The target was the antirestriction protein ArdA from Dialister invisus.

Target sequence: MKLIDLLREGTIRTWHNHNFLVHMQFTDENYIADTIEEAIQVANMTKEQQETLSAYLDVFKEVKDKTIIVDIFNDCMFLTSSHNMTEYAKKWCAVYIRNDVYNSVKNYIDYRSLGASFYADGCYIKTPKGIIERLPNVPTKTI

Starting minibinder sequence: SDNDLIMILFSSYERIKEISDDESIKKADKLLEEFESASSVEEKREIVKKLDKLLEKEEEKKKKQ

This is the structural model for those sequences.
Amino acid sequence: MKLIDLLREGTIRTWHNHNFLVHMQFTDENYIADTIEEAIQVANMTKEQQETLSAYLDVFKEVKDKTIIVDIFNDCMFLTSSHNMTEYAKKWCAVYIRNDVYNSVKNYIDYRSLGASFYADGCYIKTPKGIIERLPNVPTKTI
Amino acid sequence: SDNDLIMILFSSYERIKEISDDESIKKADKLLEEFESASSVEEKREIVKKLDKLLEKEEEKKKKQ
């Protein structure tokens, strides 16, 4: 959506002479952006992306690290379908473990402990709306 | 910088929408379309100046009311 359309619609407005107030249409919430580029990104977020930002703000109240906005906009940070790390671990195993191996071991997995290990080792945020997962944006070393 | 120019564009347009009639808002809307179509920073600056002048006229009209 173009800058002038966002202005004419009132989606982006000025805030205290140096910030921009952005109306997040899918959550019906306002976001305070530091730059016009940030404001445009938030305004053009999908429903899922704005729901992720809303869940993040429920926990942190503001976005101090603006790479959060970039990661959400690029689908590198998102609200998962899981409400807790145990559920996340169950879904992860069902998807990413080879099916024959999974069927052999699924009744023996301690999903609570596995979920705790994921949380300790990765980038996850527990929110009232579910688990947010953040993927690495920089090349990671492989094993 | 572009952020400062955009801030002026936005604040002037927001004020015009707040105080002006539909005819004046249409003039402001046309200036926004010209801003989008402009190919240089200098053209964009001139459009912002026109919008600010329109705001000045509209504020003068409001004072006489």

All structures and binding effects described here were predicted by computation, and none were measured.

The first design combined the binder substitutions I6D, L32I and E36W, and its predicted binding was weaker than that of the starting sequence. Originally, binder I6 had rested against target L3, F20 and I36, and binder L32 against target I4 and L7. Binder E36 had touched target I4 and formed a salt bridge with target K2. The variant could not be placed reliably, so its contacts were unknown. A charge among nonpolar residues and the removal of a salt bridge were both plausible costs. The starting sequence remained the incumbent, the best design so far.

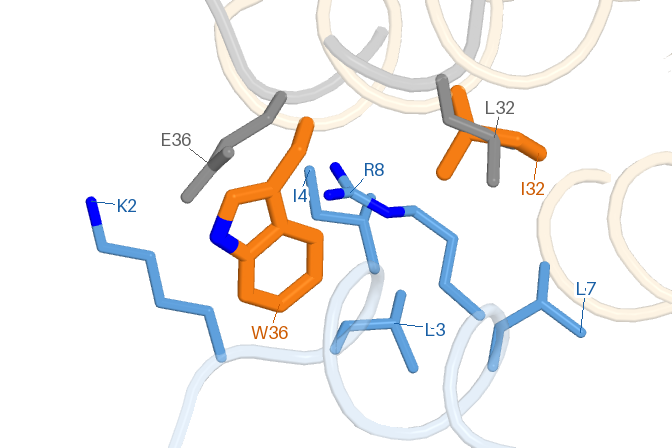
Binder E36W and L32I, with the variant overlaid on the earlier pose, near target K2, I4 and L7 (old side chains gray, new ones orange, target residues blue). These views use one predicted model apiece and draw its polar contacts as dashes; some don't hold up in repeat predictions, and the text doesn't count them.

N3H, in the binder's first helix, was computed to be favorable. The asparagine had hydrogen-bonded to the backbone of target I36, whereas the histidine bonded to the backbone of target H18 and lay against target F20. A ring offering both a hydrogen bond and aromatic packing may have suited this site better. Elsewhere, binder D29 met target R8, while binder I6 left target L3 and binder E36 lost its salt bridge. N3H was carried forward.

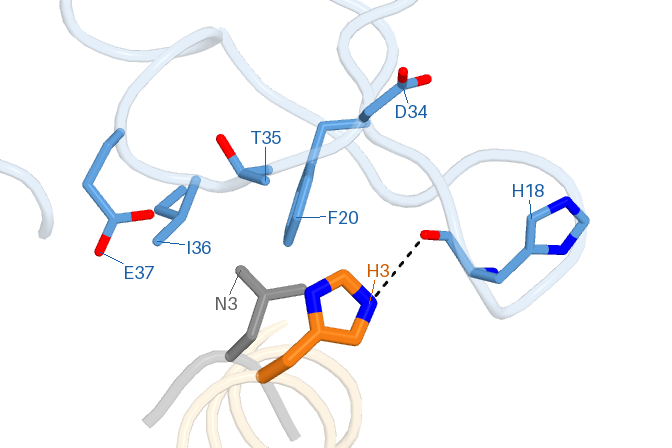
Binder N3H beside target H18, F20 and I36.

With M7I, L32M and E33D together, predicted affinity was much lower. Binder M7 had contacted target T14, N17, H18 and F20, but no dependable binding geometry emerged for the variant. Branched isoleucine might have fitted poorly where flexible methionine had lain, although the two changes in the second helix could equally have been responsible. None was kept.

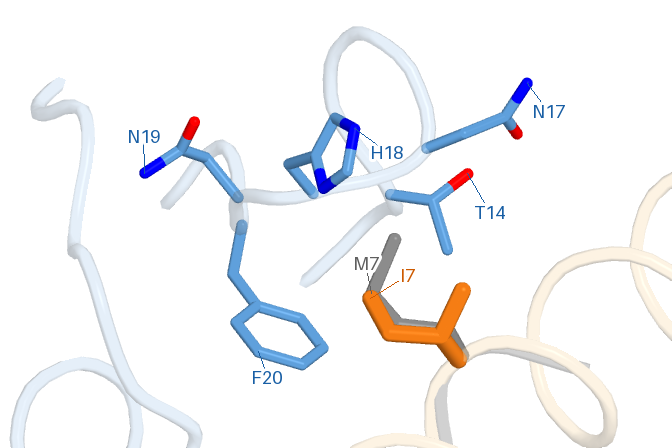
Binder M7I with target T14, N17, H18 and F20.

I6N alone made a far poorer predicted binder and was discarded. In the incumbent, binder I6 sat against target F20 and I36; with asparagine there, the binder's placement became uncertain. Because the two side chains are of broadly similar size, the likely problem was a polar amide facing a hydrophobic patch that could not satisfy its hydrogen bonds.

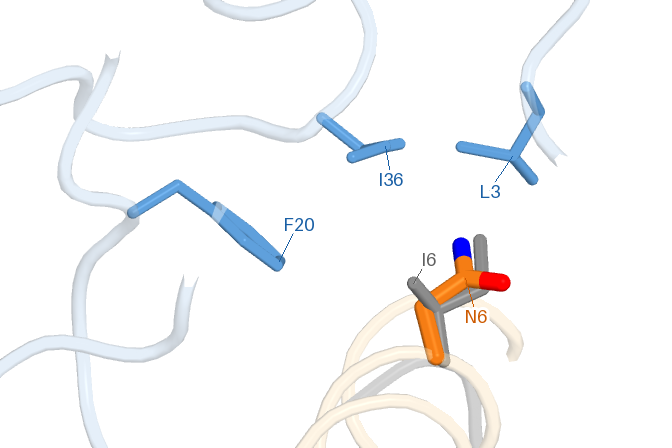
Binder I6N near target L3, F20 and I36.

Predicted binding was stronger with F10V and S24G. Binder F10 had touched target L3, L7, I12, T14, F20 and I36, while the smaller valine retained target L7, T14 and F20 and added R13. Binder position 24, in the second helix, had no persistent target contact before or after. Valine may have let the first helix settle more comfortably, but its effect was not separated from that of the glycine. Both entered the incumbent.

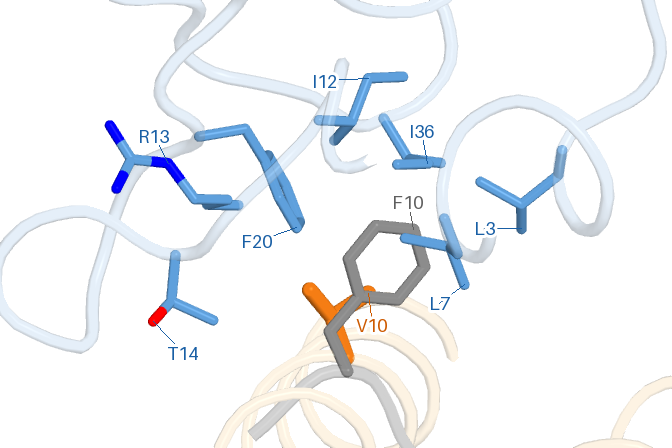
Binder F10V among target L7, I12, R13, T14 and F20.

L32H, in the second helix, lowered predicted affinity. The leucine had contacted target I4 and L7, and the histidine reached only I4. Binder Y13 gained a contact with target I4, and binder K17 a hydrogen bond to the backbone of target L7. These apparently did not offset a more polar residue beside aliphatic side chains, and leucine was retained.

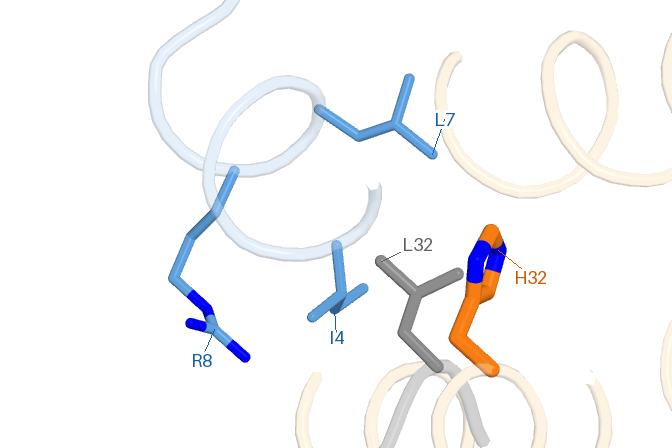
Binder L32H next to target I4, L7 and R8.

A design carrying M7Y, E14Q and D22P left predicted binding essentially unchanged. Binder Y7 kept methionine's contacts with target T14, H18 and F20, lost target N17 and hydrogen-bonded to the backbone of target W15. Binder Q14 preserved glutamate's contact with target R13 and its hydrogen bonds to target T14, and binder P22 made no lasting contact. Binder H3 and D4 gained interactions with target H18, and binder E18 formed a salt bridge with target R13, while binder I6 left target F20. Gains and costs may have cancelled, and the incumbent stood.

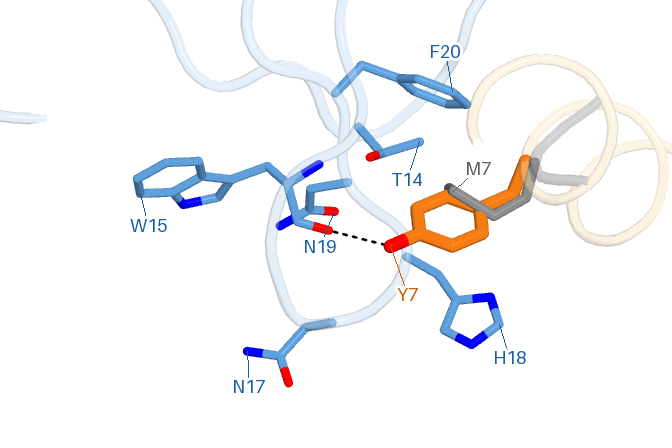
Binder M7Y with target T14, W15, H18 and F20.

L32E was computed to be strongly unfavorable and was not adopted. Glutamate still reached target I4 and L7, and binder Y13, D29 and E36 even gained interactions with target I4, although binder M7 lost target N17. The penalty probably came from stripping water from a carboxylate held against hydrophobic side chains. Preserving a contact was not the same as preserving its chemistry.

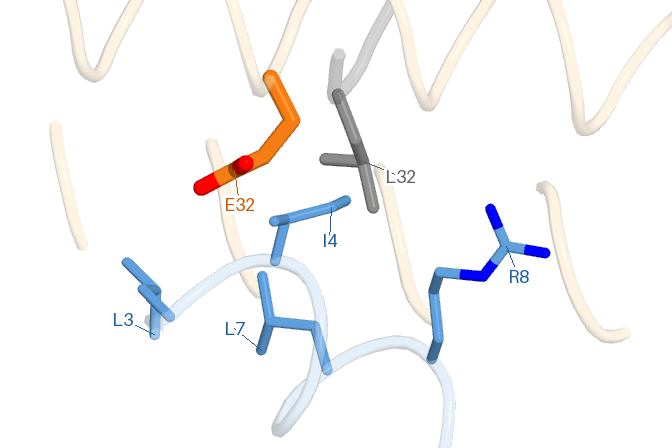
Binder L32E facing target L3, I4, L7 and R8.

Combining I6A, M7Y and E14Q gave weaker predicted binding. Binder A6 touched target I36 but not F20. Binder Y7 again bonded to the backbone of target W15, while binder Q14 kept the bond to the backbone of target T14 and lost the one to its side chain. New bonds from binder K17 and E36 to the target backbone did not compensate. Reduced packing and the missing hydrogen bond may have acted together, but no single substitution could be blamed, and all were dropped.

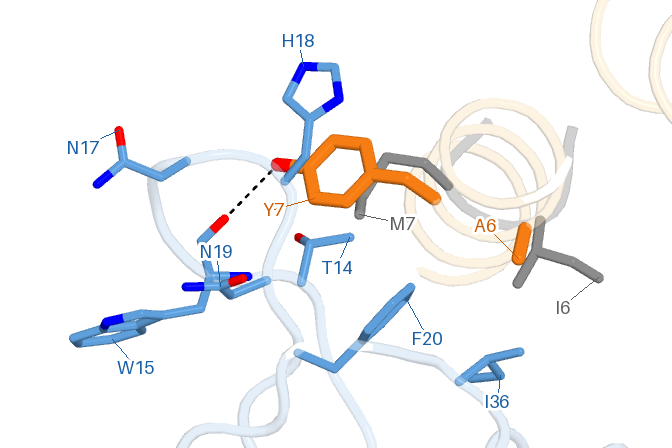
Binder M7Y and I6A near target T14, W15, H18, F20 and I36.

D29Q, in the second helix, produced a poorer predicted binder. The aspartate had only grazed target R8, whereas glutamine packed against it, and binder V10 lost contact with target F20. Removing a negative charge near the arginine may have cost more than the closer packing returned. Aspartate stayed.

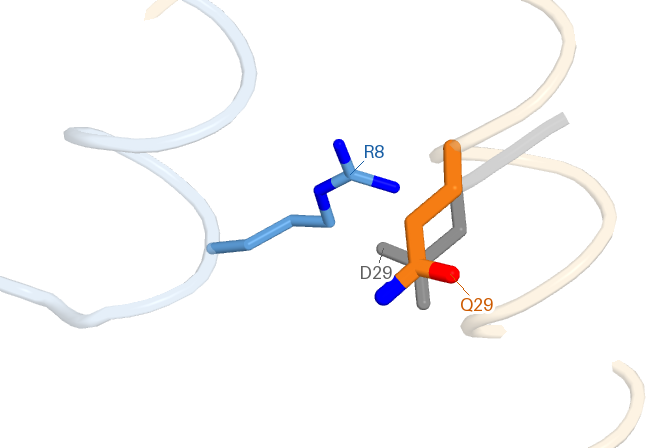
Binder D29Q beside target R8.

Predicted affinity was far lower with V10M and L32D. Binder M10 kept all of valine's partners and added target I12 and I36, while binder D32 held target I4 but lost L7. By analogy with L32E, the carboxylate at position 32 was the likelier cause, although renewed bulk at position 10 could have contributed. The incumbent was unchanged.

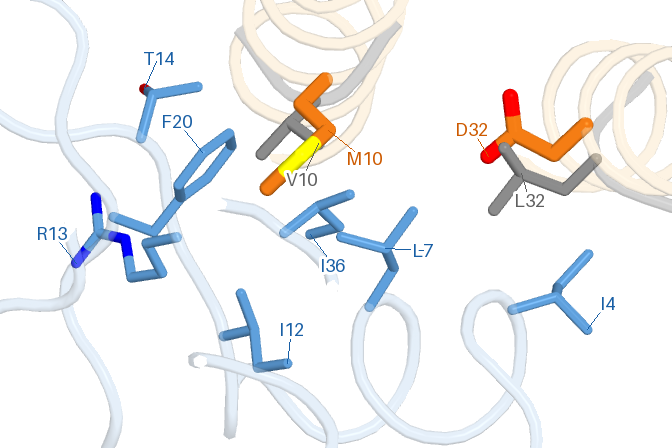
Binder V10M and L32D with target I4, L7, I12, F20 and I36.

S11A, in the first helix, was computed to be about neutral. Serine and alanine each merely brushed target T14, which suggested that the hydroxyl contributed little at this edge of the interface. The substitution was not carried forward.

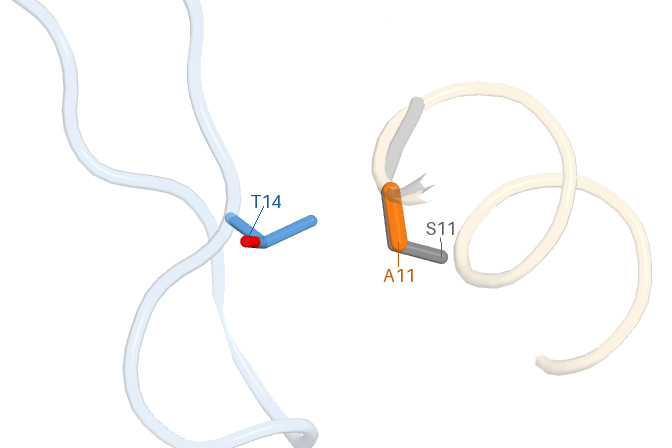
Binder S11A next to target T14.

D4M, L32V and E56A together yielded a better predicted binder. Binder positions 4 and 56, in the first and third helices, had no sustained target contact before or after. Binder V32 kept target I4 and gave up L7, while binder Y13 and D29 gained contacts with target I4 and binder K17 bonded to the backbone of target L7. Histidine at position 32 had produced similar contacts with the opposite outcome, so remaining nonpolar may have mattered more than reaching target L7. Valine's share of the gain was not isolated, and all three substitutions joined the incumbent.

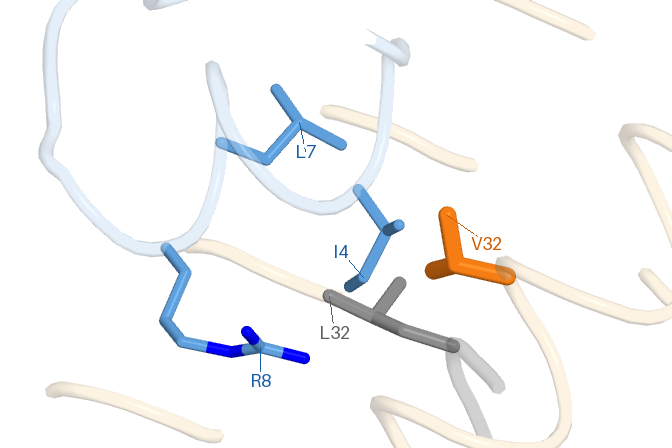
Binder L32V near target I4, L7 and R8.

On this background, I6A alone left predicted affinity about the same. Alanine kept target I36 and lost F20. Binder M7 gained target N19 and binder V32 gained target L3, while binder E36 lost a bond to the backbone of target I4. Set beside I6N, this suggested that position 6 tolerated a loss of size better than a gain in polarity, at least in this setting. Isoleucine was retained.

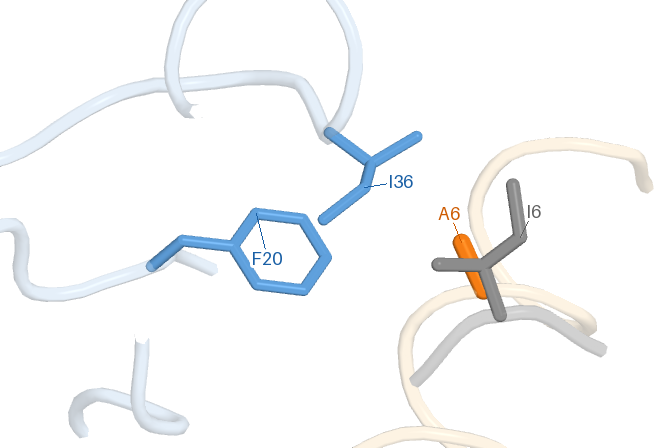
Binder I6A facing target F20 and I36.

Predicted binding became much weaker with I6V, K17A and V32L. Binder V6 preserved the contacts with target F20 and I36, and binder L32 regained target L7, though binder Y13 and D29 lost target I4. Binder A17 could not replace lysine's hydrogen bonds to the backbone of target L7 and R8. Their loss was a plausible cause, since a lysine amine suits exposed carbonyls near the end of a helix, but the other substitutions may have shared responsibility. None was adopted.

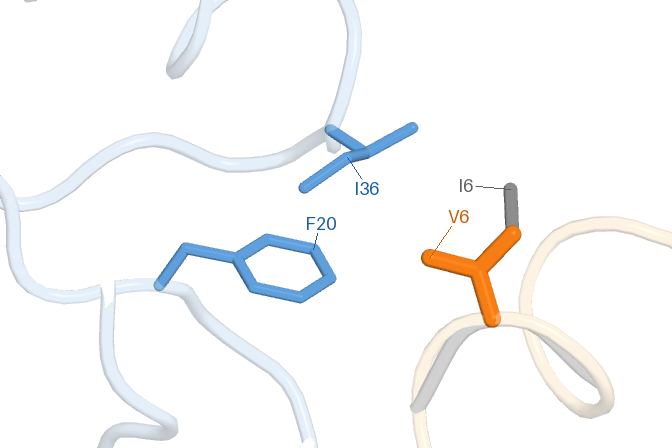
Binder I6V beside target F20 and I36.

M7Y on its own gave higher predicted affinity and was kept. Like methionine, tyrosine lay against target T14, H18 and F20, and it exchanged the contact with target N17 for a hydrogen bond to the backbone of target W15. Binder H3 and M4 now packed against target H18, while binder I6 left target F20. Aromatic packing combined with a polar anchor probably explained the gain. The earlier designs with this tyrosine had both included E14Q and lacked M4, so their companion substitutions or their background may have hidden its benefit.

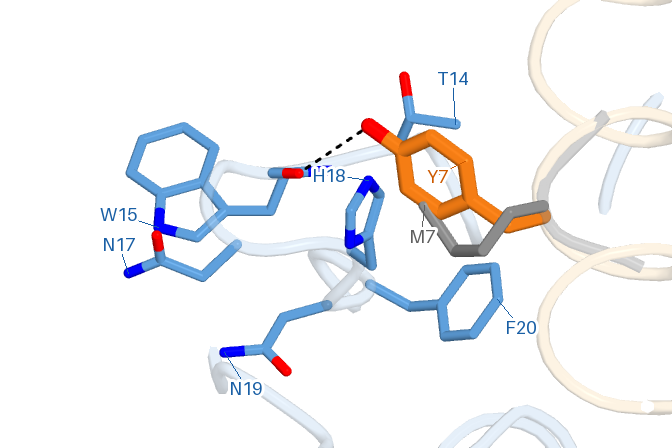
Binder M7Y among target T14, W15, N17, H18 and F20.

This design was the best overall, and its predicted binding was far stronger than that of the starting sequence. It carried N3H, D4M, M7Y, F10V, S24G, L32V and E56A.

Final sequence: SDHMLIYILVSSYERIKEISDDEGIKKADKLVEEFESASSVEEKREIVKKLDKLLAKEEEKKKKQ

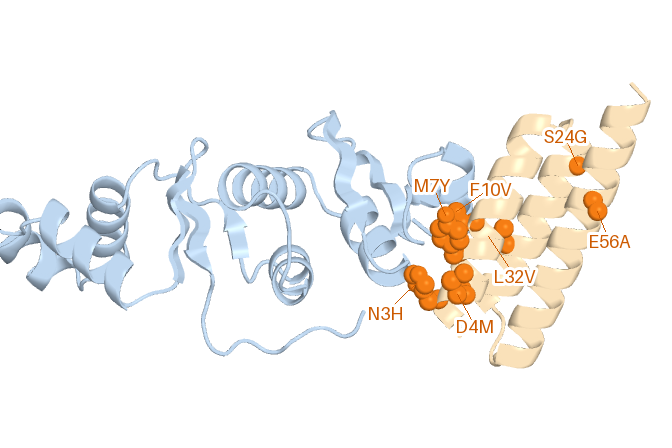
The final complex, with the target in pale blue, the binder in pale orange and side chains that differ from the start as orange spheres.

Taken together, the predictions favored a binder whose first helix combined nonpolar packing with hydrogen bonds to the ArdA backbone. Histidine at binder position 3 and tyrosine at position 7, each supported by a single substitution, packed around target H18 and F20 while bonding to the backbone. Position 6 suited a nonpolar residue against target I36, and a compact valine served at position 10, although it arrived only alongside S24G. Binder Y13 covered target I4, L7 and R8, binder E14 bonded to target T14, and binder K17 bonded to the backbone of target L7 and R8; none of these three was changed in isolation.

On the second helix, the predictions favored an aliphatic residue at position 32 against target I4, and aspartate over glutamine at position 29 near target R8. The clearest things to avoid were polar or acidic side chains at binder positions 6 and 32. At position 32, these weakened predicted binding even when new contacts appeared elsewhere.